# Fitting an antibody to a DUF5659 protein

A tyrosine on a strand of the target, a DUF5659 domain-containing protein from Bacillaceae, offers a binder both an aromatic ring and a hydroxyl group. The binder here is an antibody Fv, and each candidate is made from the current lead and compared with it. All structures and binding effects described are computed, and none is measured.

Target sequence: MSVNNIKNQLKTLCYYNNCEITHTFSKDGHPFLKVCCLKNTKTLQVTFVACQTIEYYEDVTKAASIIEKLINE

Starting design: VH: QVQLVQSGAEVKKPGASVKVSCKAFGYTFTDSGMHWVRQAPGQGLEWVGWILIYYGKTNYAQKFQGRVTMTRDTSISTAYMELSRLRSDDTAVYYCARPDEVDIDDMIWGQGTMVTVSS VL: DIQMTQSPSSVSASVGDRVTIACRASESISDALNWYQQRPGKAPQLLIYAASNLASGVPSRFSGSGSGTDFTLTINSLQPEDFATYYCQQNIYGKWTFGGGTKLEIK

A model of the two together, with the target as the first chain:
């Protein structure tokens, strides 16, 4: 999956940013990351499904680059 | 339905090591991570660390760095936690826990393993 | 590692009461805060994730609020099964930390 495709998906999440919409990125056929945009913000909440930990990103371009690296490693 | 079954109670002397097992039933074992959490008698919960089952990557609480090793054997759907150089204050119930398959925001817990460290 | 401080350490209450439990993080954890219930002799059970979301099957009398460093668990109209110990737990940046716990006892 390209970084531009990921970036567009993340922009869509922040456009509908009420935390009711989430996107799950898969890696090796498994749910890997769950992403939403926090209500009334541009903050992306990224949940690592396997370890049940969370990271936050304020920049869609940086988040998209990091996600692309993680799912394609 | 996912179920985690842990090994039986252990009694150890100070300076020894203990290895607790956690066997998973009723799911694809390699799709998740496994946390280990302990609780001393009458005290609160304390996170020890996690292992990613598929990748084998680990992350430990600073307090346990250098004394704990988490491993897994995917052929028998089992995760392990080994704690070395045991002290009396390592006496606790040790739990394994993993994400639920259906509700990935929820956790499934093992029944706990009592480890007693005494002279 | 991030420290989590809970208060009070214990509270005595009656069925039907409203109880509020506080949790403070040593640095900002945004919304990365969970609440667990542990009944005597049982493994912990998740109640609230990401500060305010009820886990599956959790009654609506439980609610969570807060962000950053200060968080609150509220239990409205206590039931007999709610007498347990409650823990907050942060899960930001690849690690977990539990608070010290709050024991809720029947008055």
């Amino acid at each position: 999956m390209s970084v531009n495709n990921i970036k567009n998906q993340l922009k869509t999440l922040c456009y509908y940013n009420n935390c009711e919409i989430t996107h799950t990125f898969s890696k090796d056929g498994h749910p890997f990351l769950k992403v939403c945009c926090l209500k009334n913000t541009k903050t992306l909440q990224v949940t690592f499904v396997a370890c049940q930990t969370i990271e936050y990103y304020e920049d869609v371009t940086k988040a998209a680059s990091i996600i692309e690296k993680l799912i394609n490693e | 339905q996912v179920q985690l079954v842990q090994s039986g109670a252990e009694v150890k002397k100070p300076g020894a090591s203990v290895k607790v097992s956690c066997k998973a039933f009723g799911y694809t074992f390699t799709d998740s991570g496994m946390h280990w959490v302990r609780q001393a008698p009458g005290q609160g919960l304390e996170w020890v660390g996690w292992i990613l089952i598929y990748y084998g990557k680990t992350n430990y609480a600073q307090k346990f760095q250098g004394r704990v090793t988490m491993t897994r054997d995917t052929s028998i759907s089992t995760a392990y936690m080994e704690l070395s150089r045991l002290r009396s204050d390592d006496t606790a119930v040790y739990y394994c826990a993993r994400p639920d398959e259906v509700d990935i925001d929820d956790m499934i817990w093992g029944q706990g393993t009592m480890v007693t460290v005494s002279s | 590692d991030i420290q989590m401080t809970q208060s009070p350490s214990s509270v005595s209450a009656s069925v039907g009461d409203r109880v509020t439990i506080a949790c403070r993080a040593s640095e900002s954890i945004s919304d990365a805060l969970n609440w667990y219930q542990q009944r005597p002799g049982k493994a912990p059970q998740l109640l609230i994730y990401a500060a305010s979301n009820l886990a599956s099957g959790v009654p609506s009398r439980f609610s969570g609020s807060g962000s950053g460093t200060d968080f609150t668990l509220t239990i409205n109209s206590l039931q007999p099964e709610d007498f347990a110990t409650y823990y907050c737990q942060q899960n930001i940046y690849g690690k977990w930390t539990f608070g010290g716990g709050t024991k809720l006892e029947i008055k």

Numbering is sequential along each chain, and antibody residues are labelled heavy or light. Initially, the light chain meets that tyrosine, target Tyr56, and the strand leading to it, while heavy-chain contacts include target Lys27, Asp28, His30 and Val49 through Gln52.

## Heavy His35→Trp + light Asp31→Ile

Heavy His35 in CDR-H1 hydrogen-bonds to the backbone of target Cys51, and the backbone of light Asp31 in CDR-L1 bonds to target Tyr56. The pair is predicted to be damaging and is dropped. No reliable pose emerges, and neither substitution can be blamed individually.

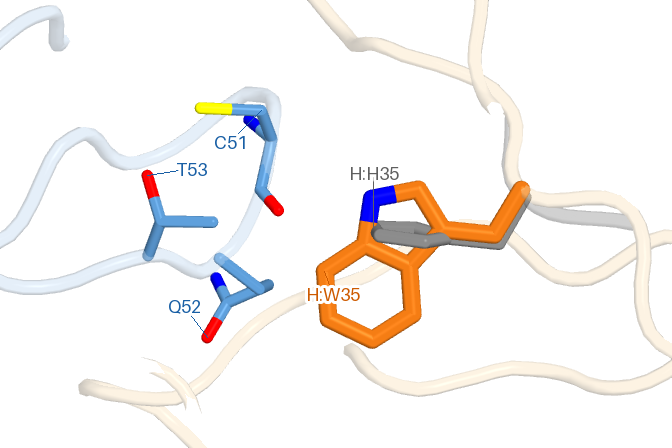
Heavy His35→Trp is overlaid on the earlier pose near target Cys51, Gln52 and Thr53, with the old side chain gray, the new one orange and the target blue. In every panel, a dashed line is a polar contact in that particular model; the description keeps to bonds found in a majority of the models.

## Light Ala32→Val

Light Ala32 in CDR-L1 rests against target Ile54, and its backbone bonds to target Tyr56. This candidate scores below the current lead. Its placement is uncertain, but a branched side chain may be too bulky so near the strand.

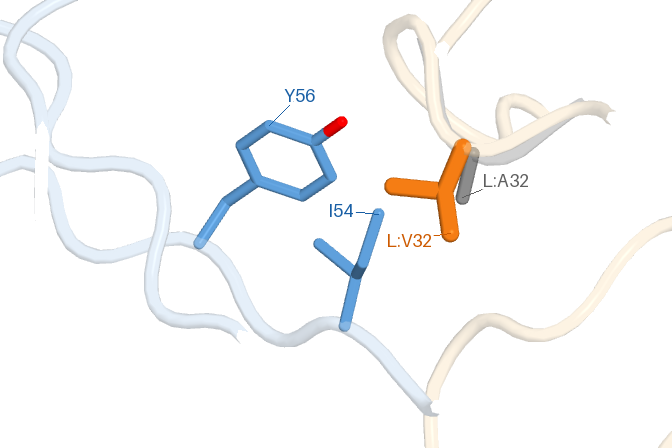
Light Ala32→Val is overlaid on the earlier pose beside target Ile54 and Tyr56.

## Heavy Tyr54→Gly

In CDR-H2, heavy Tyr54 lies against target Asp28. The glycine candidate is expected to be a weaker binder and is set aside. It has no dependable pose; removing the side chain plausibly costs contact and loosens the loop.

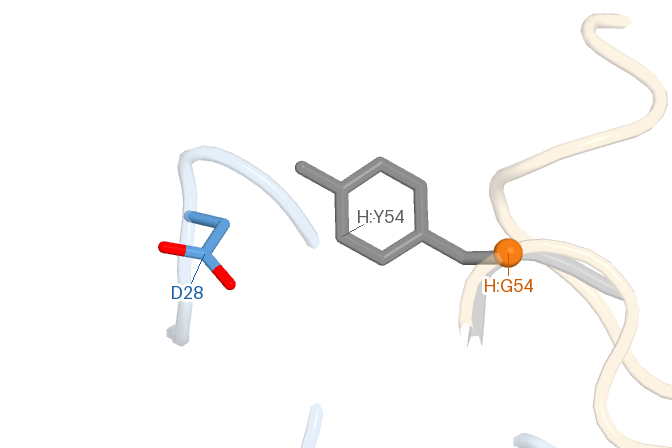
Heavy Tyr54→Gly is overlaid on the earlier pose beside target Asp28.

## Heavy Gly33→Phe

Heavy Gly33 in CDR-H1 makes a backbone-to-backbone hydrogen bond with target Ala50. Phenylalanine is predicted to be damaging, so glycine stays. The new geometry is unresolved, though such a close approach of backbones probably leaves little room for a ring.

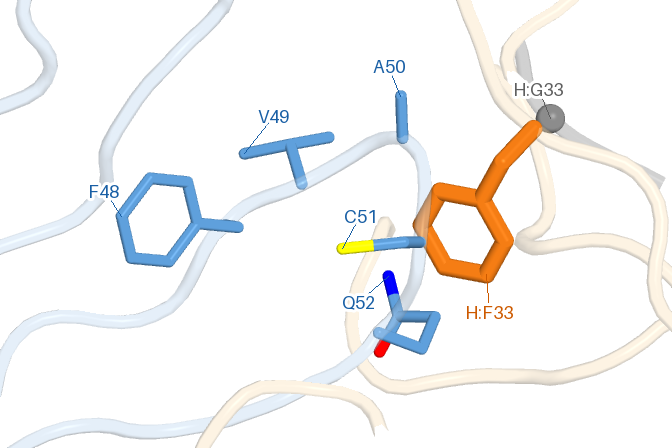
Heavy Gly33→Phe is overlaid on the earlier pose along target Phe48 through Gln52.

## Heavy Trp50→Leu

Heavy Trp50 in CDR-H2 leans on target Cys51. Leucine is predicted to be tolerated, without a gain, and is not adopted. A smaller hydrophobic group may suffice, but the pose is too uncertain to show how.

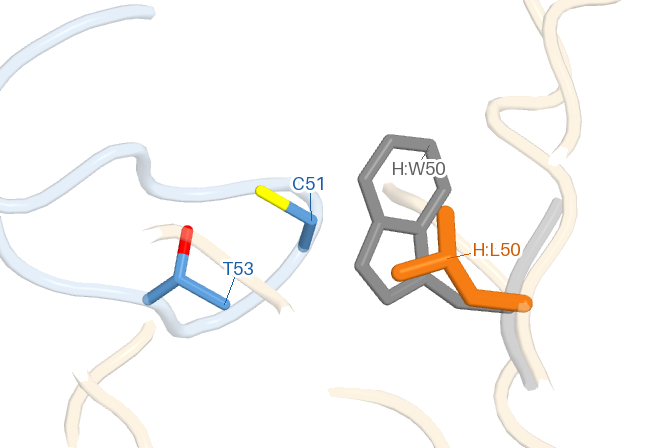
Heavy Trp50→Leu is overlaid on the earlier pose near target Cys51 and Thr53.

## Heavy Pro99→Val + light Asn91→Met

Heavy Pro99 in CDR-H3 contacts target Gln52. Light Asn91 in CDR-L3 bonds to that residue's backbone, touches target Thr53 and Ile54, and pairs backbones with the latter. The candidate scores below the current lead and cannot be placed reliably. Losing either proline's rigidity or asparagine's amide could be responsible.

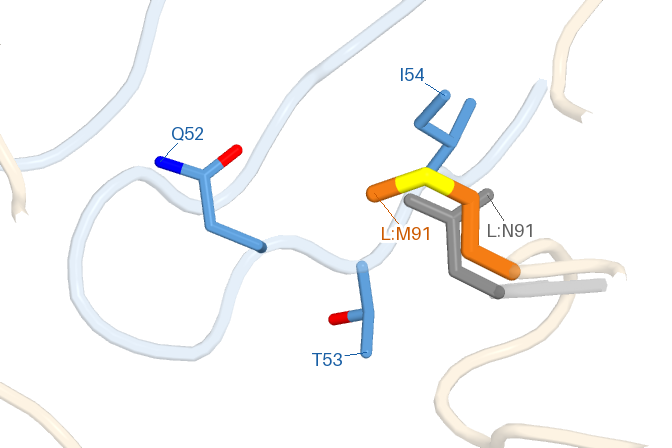
Light Asn91→Met appears with target Gln52, Thr53 and Ile54.

## Light Ser30→Tyr

Light Ser30 in CDR-L1 sits against target Tyr56. The substitution is predicted to be advantageous, and this candidate becomes the current lead.

Light Tyr30 lies across target Thr43 and Tyr56 and hydrogen-bonds to target Glu58. Nearby, light Asp31 gains hydrogen bonds to target Gln45 and Tyr56, while light Asn91 loses contact with target Thr53. The ring likely helps by covering more surface and carrying a hydroxyl farther than serine can.

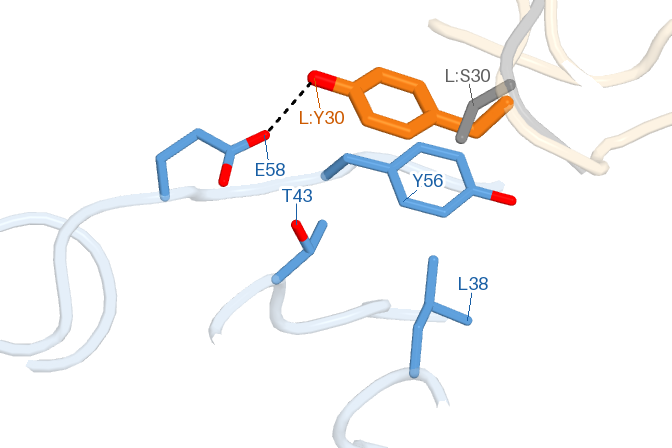
Light Ser30→Tyr appears among target Leu38, Thr43, Tyr56 and Glu58.

## Light Ile29→Ala

Light Ile29 in CDR-L1 only grazes target Tyr56. Alanine scores far below the current lead and yields no trustworthy pose. Target contacts do not explain so large a loss; isoleucine may support the loop from within.

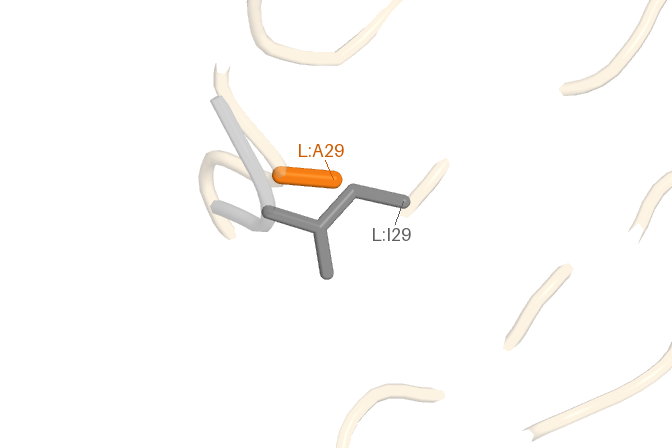
Light Ile29→Ala is shown with no target residue close enough to draw.

## Light Tyr30→Asp

Light Tyr30 touches target Thr43 and Tyr56 and bonds to target Glu58. With aspartate, the antibody is expected to be a weaker binder, so tyrosine stays. The pose is uncertain, but a short acid would give up the ring's packing and might repel target Glu58.

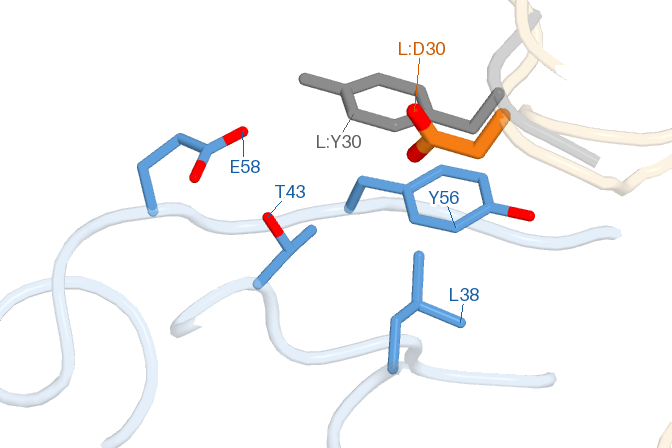
Light Tyr30→Asp is overlaid on the earlier pose near target Thr43, Tyr56 and Glu58.

## Heavy Tyr54→Arg + light Tyr93→Arg

Heavy Tyr54 rests on target Asp28, while light Tyr93 in CDR-L3 pairs backbones with target Ile54. The candidate scores above the current lead and replaces it.

Heavy Arg54 lies against target His30 and hydrogen-bonds to it. Light Arg93 keeps the backbone pairing, and light Ala32 loses its backbone bond to target Tyr56. Arginine's long reach and polar tip plausibly suit target His30, but the credit cannot be divided between the substitutions.

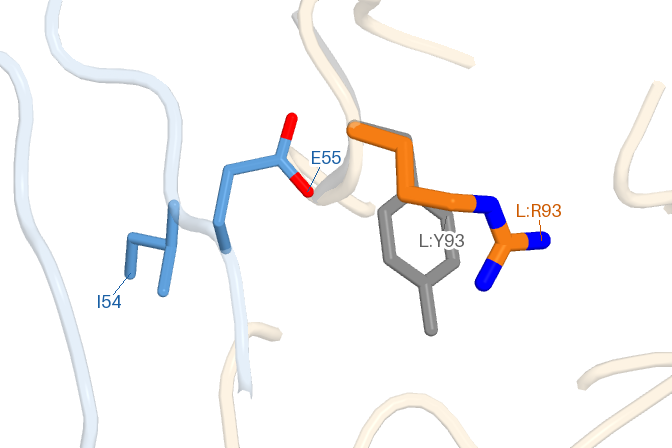
Light Tyr93→Arg appears beside target Ile54 and Glu55.

## Heavy Leu52→Asp

Heavy Leu52 in CDR-H2 presses against target Ala50 and Cys51. Aspartate is predicted to be advantageous and is carried forward. It only brushes those residues, but heavy Tyr55 gains contact with target Phe32. The smaller side chain may let the loop settle differently, since its own contacts do not explain the gain.

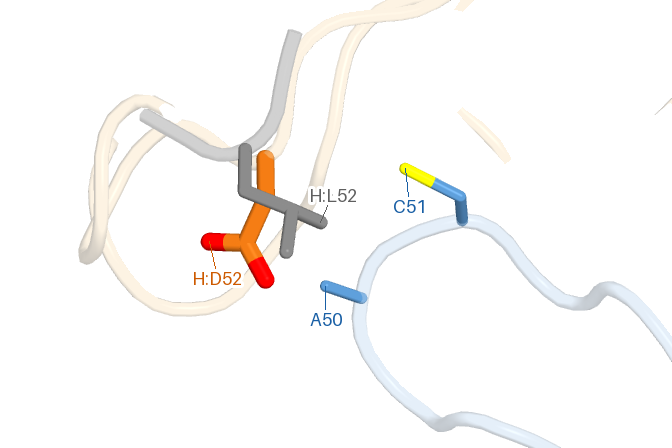
Heavy Leu52→Asp appears beside target Ala50 and Cys51.

## Light Ile29→Val

Light Ile29 has only marginal contact with target Tyr56. Valine scores about level with the current lead, which keeps isoleucine. The contact remains marginal. Taken with the alanine result, this suggests that the loop needs a branched hydrophobic support here.

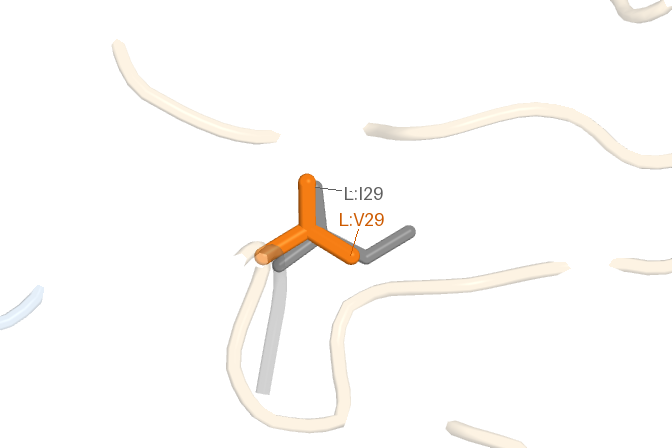
Light Ile29→Val is shown with no target residue within drawing distance.

## Heavy Arg54→Tyr + light Tyr30→Ser

Heavy Arg54 engages target His30, and light Tyr30 engages target Thr43, Tyr56 and Glu58. Restoring both starting residues is predicted to be severely damaging, and the current lead stands. No convincing pose remains, perhaps because both chains lose a hold at once.

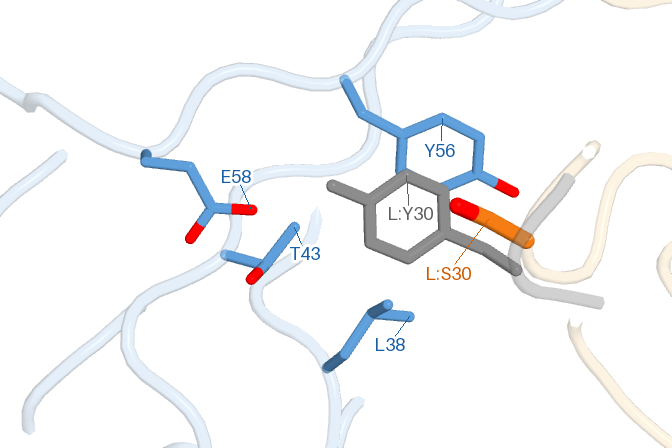
Light Tyr30→Ser appears among target Leu38, Thr43, Tyr56 and Glu58.

## Heavy Gly33→Met

Heavy Gly33 still pairs backbones with target Ala50. The methionine candidate is expected to be a much weaker binder and is discarded. Its pose is unresolved, but losses with both a flexible chain and a rigid ring suggest a lack of space.

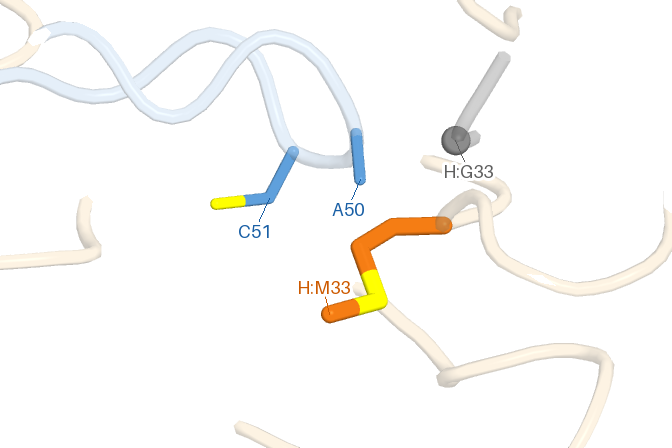
Heavy Gly33→Met appears beside target Ala50 and Cys51.

## Heavy Arg54→Ser

Heavy Arg54 both touches and hydrogen-bonds to target His30. Serine scores far below the current lead and makes no consistent target contact. Packing also disappears between heavy Tyr55 and target Phe32, heavy Pro99 and target Cys51, and heavy Ile104 and target Gln52, although light Trp96 regains a bond to the backbone of target Gln52. Like glycine earlier, serine probably lacks the necessary reach.

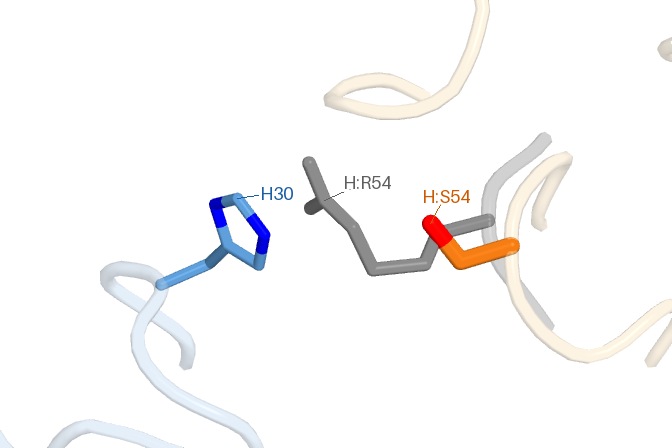
Heavy Arg54→Ser appears beside target His30.

## Light Trp96→Phe

Light Trp96 in CDR-L3 bonds to the backbone of target Gln52 in the starting design, but has no persistent target contact in the current lead. The phenylalanine candidate is expected to be a stronger binder and becomes the current lead.

Light Phe96 settles against target Thr53, and heavy His35 gains packing with target Cys51, while light Asp31 loses its bond to target Gln45. The smaller ring probably fits more closely against the strand.

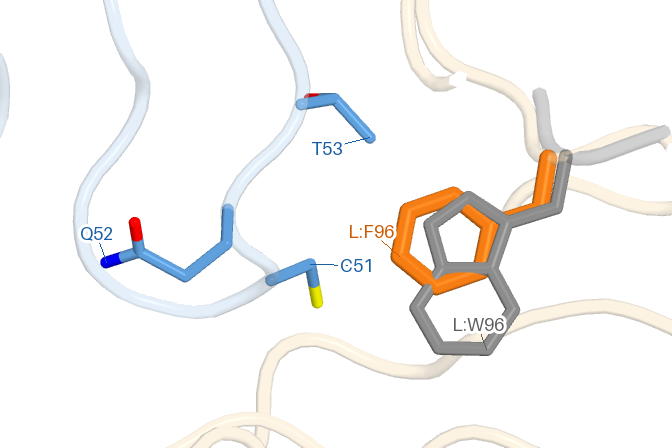
Light Trp96→Phe appears with target Cys51, Gln52 and Thr53.

## Heavy Arg54→Tyr + light Arg93→Tyr

Heavy Arg54 touches and bonds to target His30, and light Arg93 pairs backbones with target Ile54. Returning both to tyrosine is predicted to be damaging, so the arginines stay.

Heavy Tyr54 touches target His30 without the hydrogen bond, light Tyr93 keeps the pairing, and heavy Trp50 gains contact with target Thr53. The missing bond is a plausible cause, though an effect of light position 93 cannot be excluded.

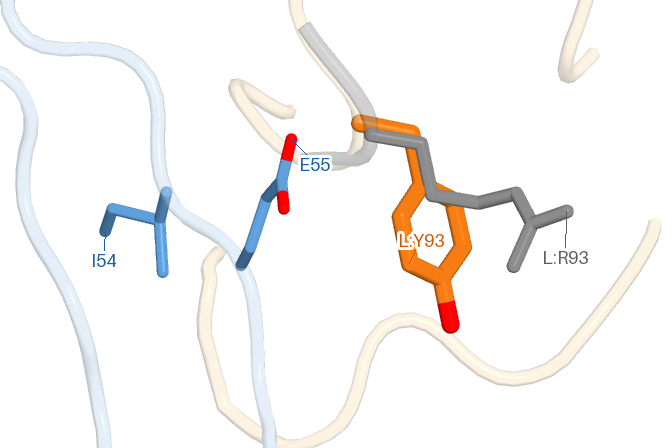
Light Arg93→Tyr appears beside target Ile54 and Glu55.

## Light Asp31→Asn

Light Asp31 hydrogen-bonds to target Tyr56. Asparagine is predicted to be tolerated, leaving the current lead unchanged. The amide keeps the bond, which suggests that a negative charge is unnecessary here.

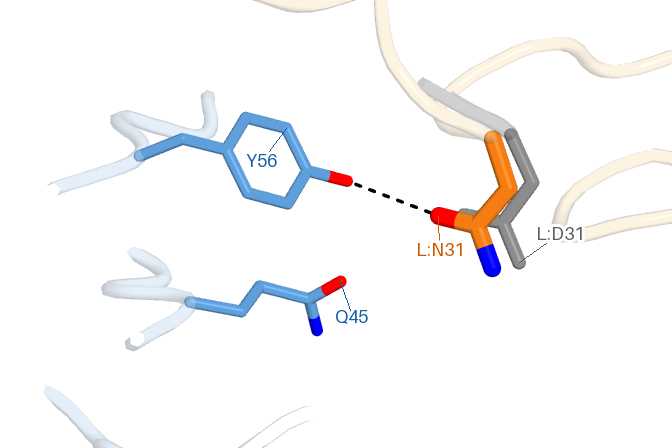
Light Asp31→Asn appears with target Gln45 and Tyr56.

## The resulting design

The best design carries heavy Leu52→Asp + heavy Tyr54→Arg + light Ser30→Tyr + light Tyr93→Arg + light Trp96→Phe. It scores far above the starting design, and its interface is modelled with confidence.

Final design: VH: QVQLVQSGAEVKKPGASVKVSCKAFGYTFTDSGMHWVRQAPGQGLEWVGWIDIRYGKTNYAQKFQGRVTMTRDTSISTAYMELSRLRSDDTAVYYCARPDEVDIDDMIWGQGTMVTVSS VL: DIQMTQSPSSVSASVGDRVTIACRASESIYDALNWYQQRPGKAPQLLIYAASNLASGVPSRFSGSGSGTDFTLTINSLQPEDFATYYCQQNIRGKFTFGGGTKLEIK

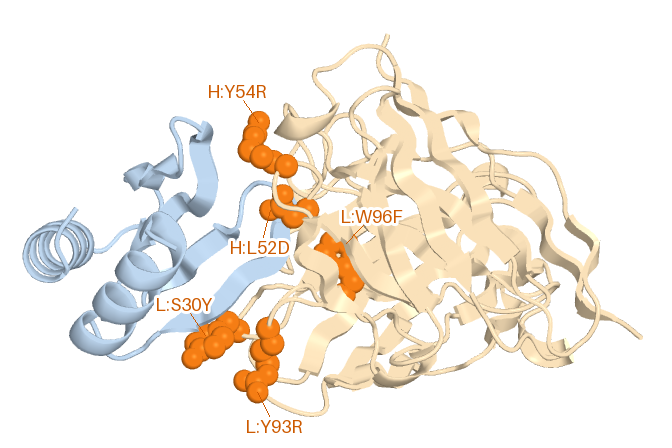
The whole final complex shows the target in pale blue, the binder in pale orange and the side chains that differ from the start as orange spheres.

## What this target wants from a binder

The predictions favor a binder that grips the target's backbone from Ala50 to Ile54, through hydrogen bonds from heavy Gly33, heavy His35, light Asn91 and the backbone of light Arg93. Modest size seems to suit this central region: glycine at heavy 33, alanine at light 32, aspartate over leucine at heavy 52, and phenylalanine over tryptophan at light 96.

On the flanks, they favor long side chains that both pack and hydrogen-bond. Light Tyr30 spans target Thr43, Tyr56 and Glu58, heavy Arg54 reaches target His30, and heavy Tyr55, which is never varied, meets target Lys27, Asp28 and Phe32. Light 31 accepts aspartate or asparagine, and light 29 accepts isoleucine or valine.

The predictions argue against added bulk at heavy 33 or light 32, short side chains at heavy 54 or light 30, and trimming light 29 to alanine, even though that position hardly meets the target.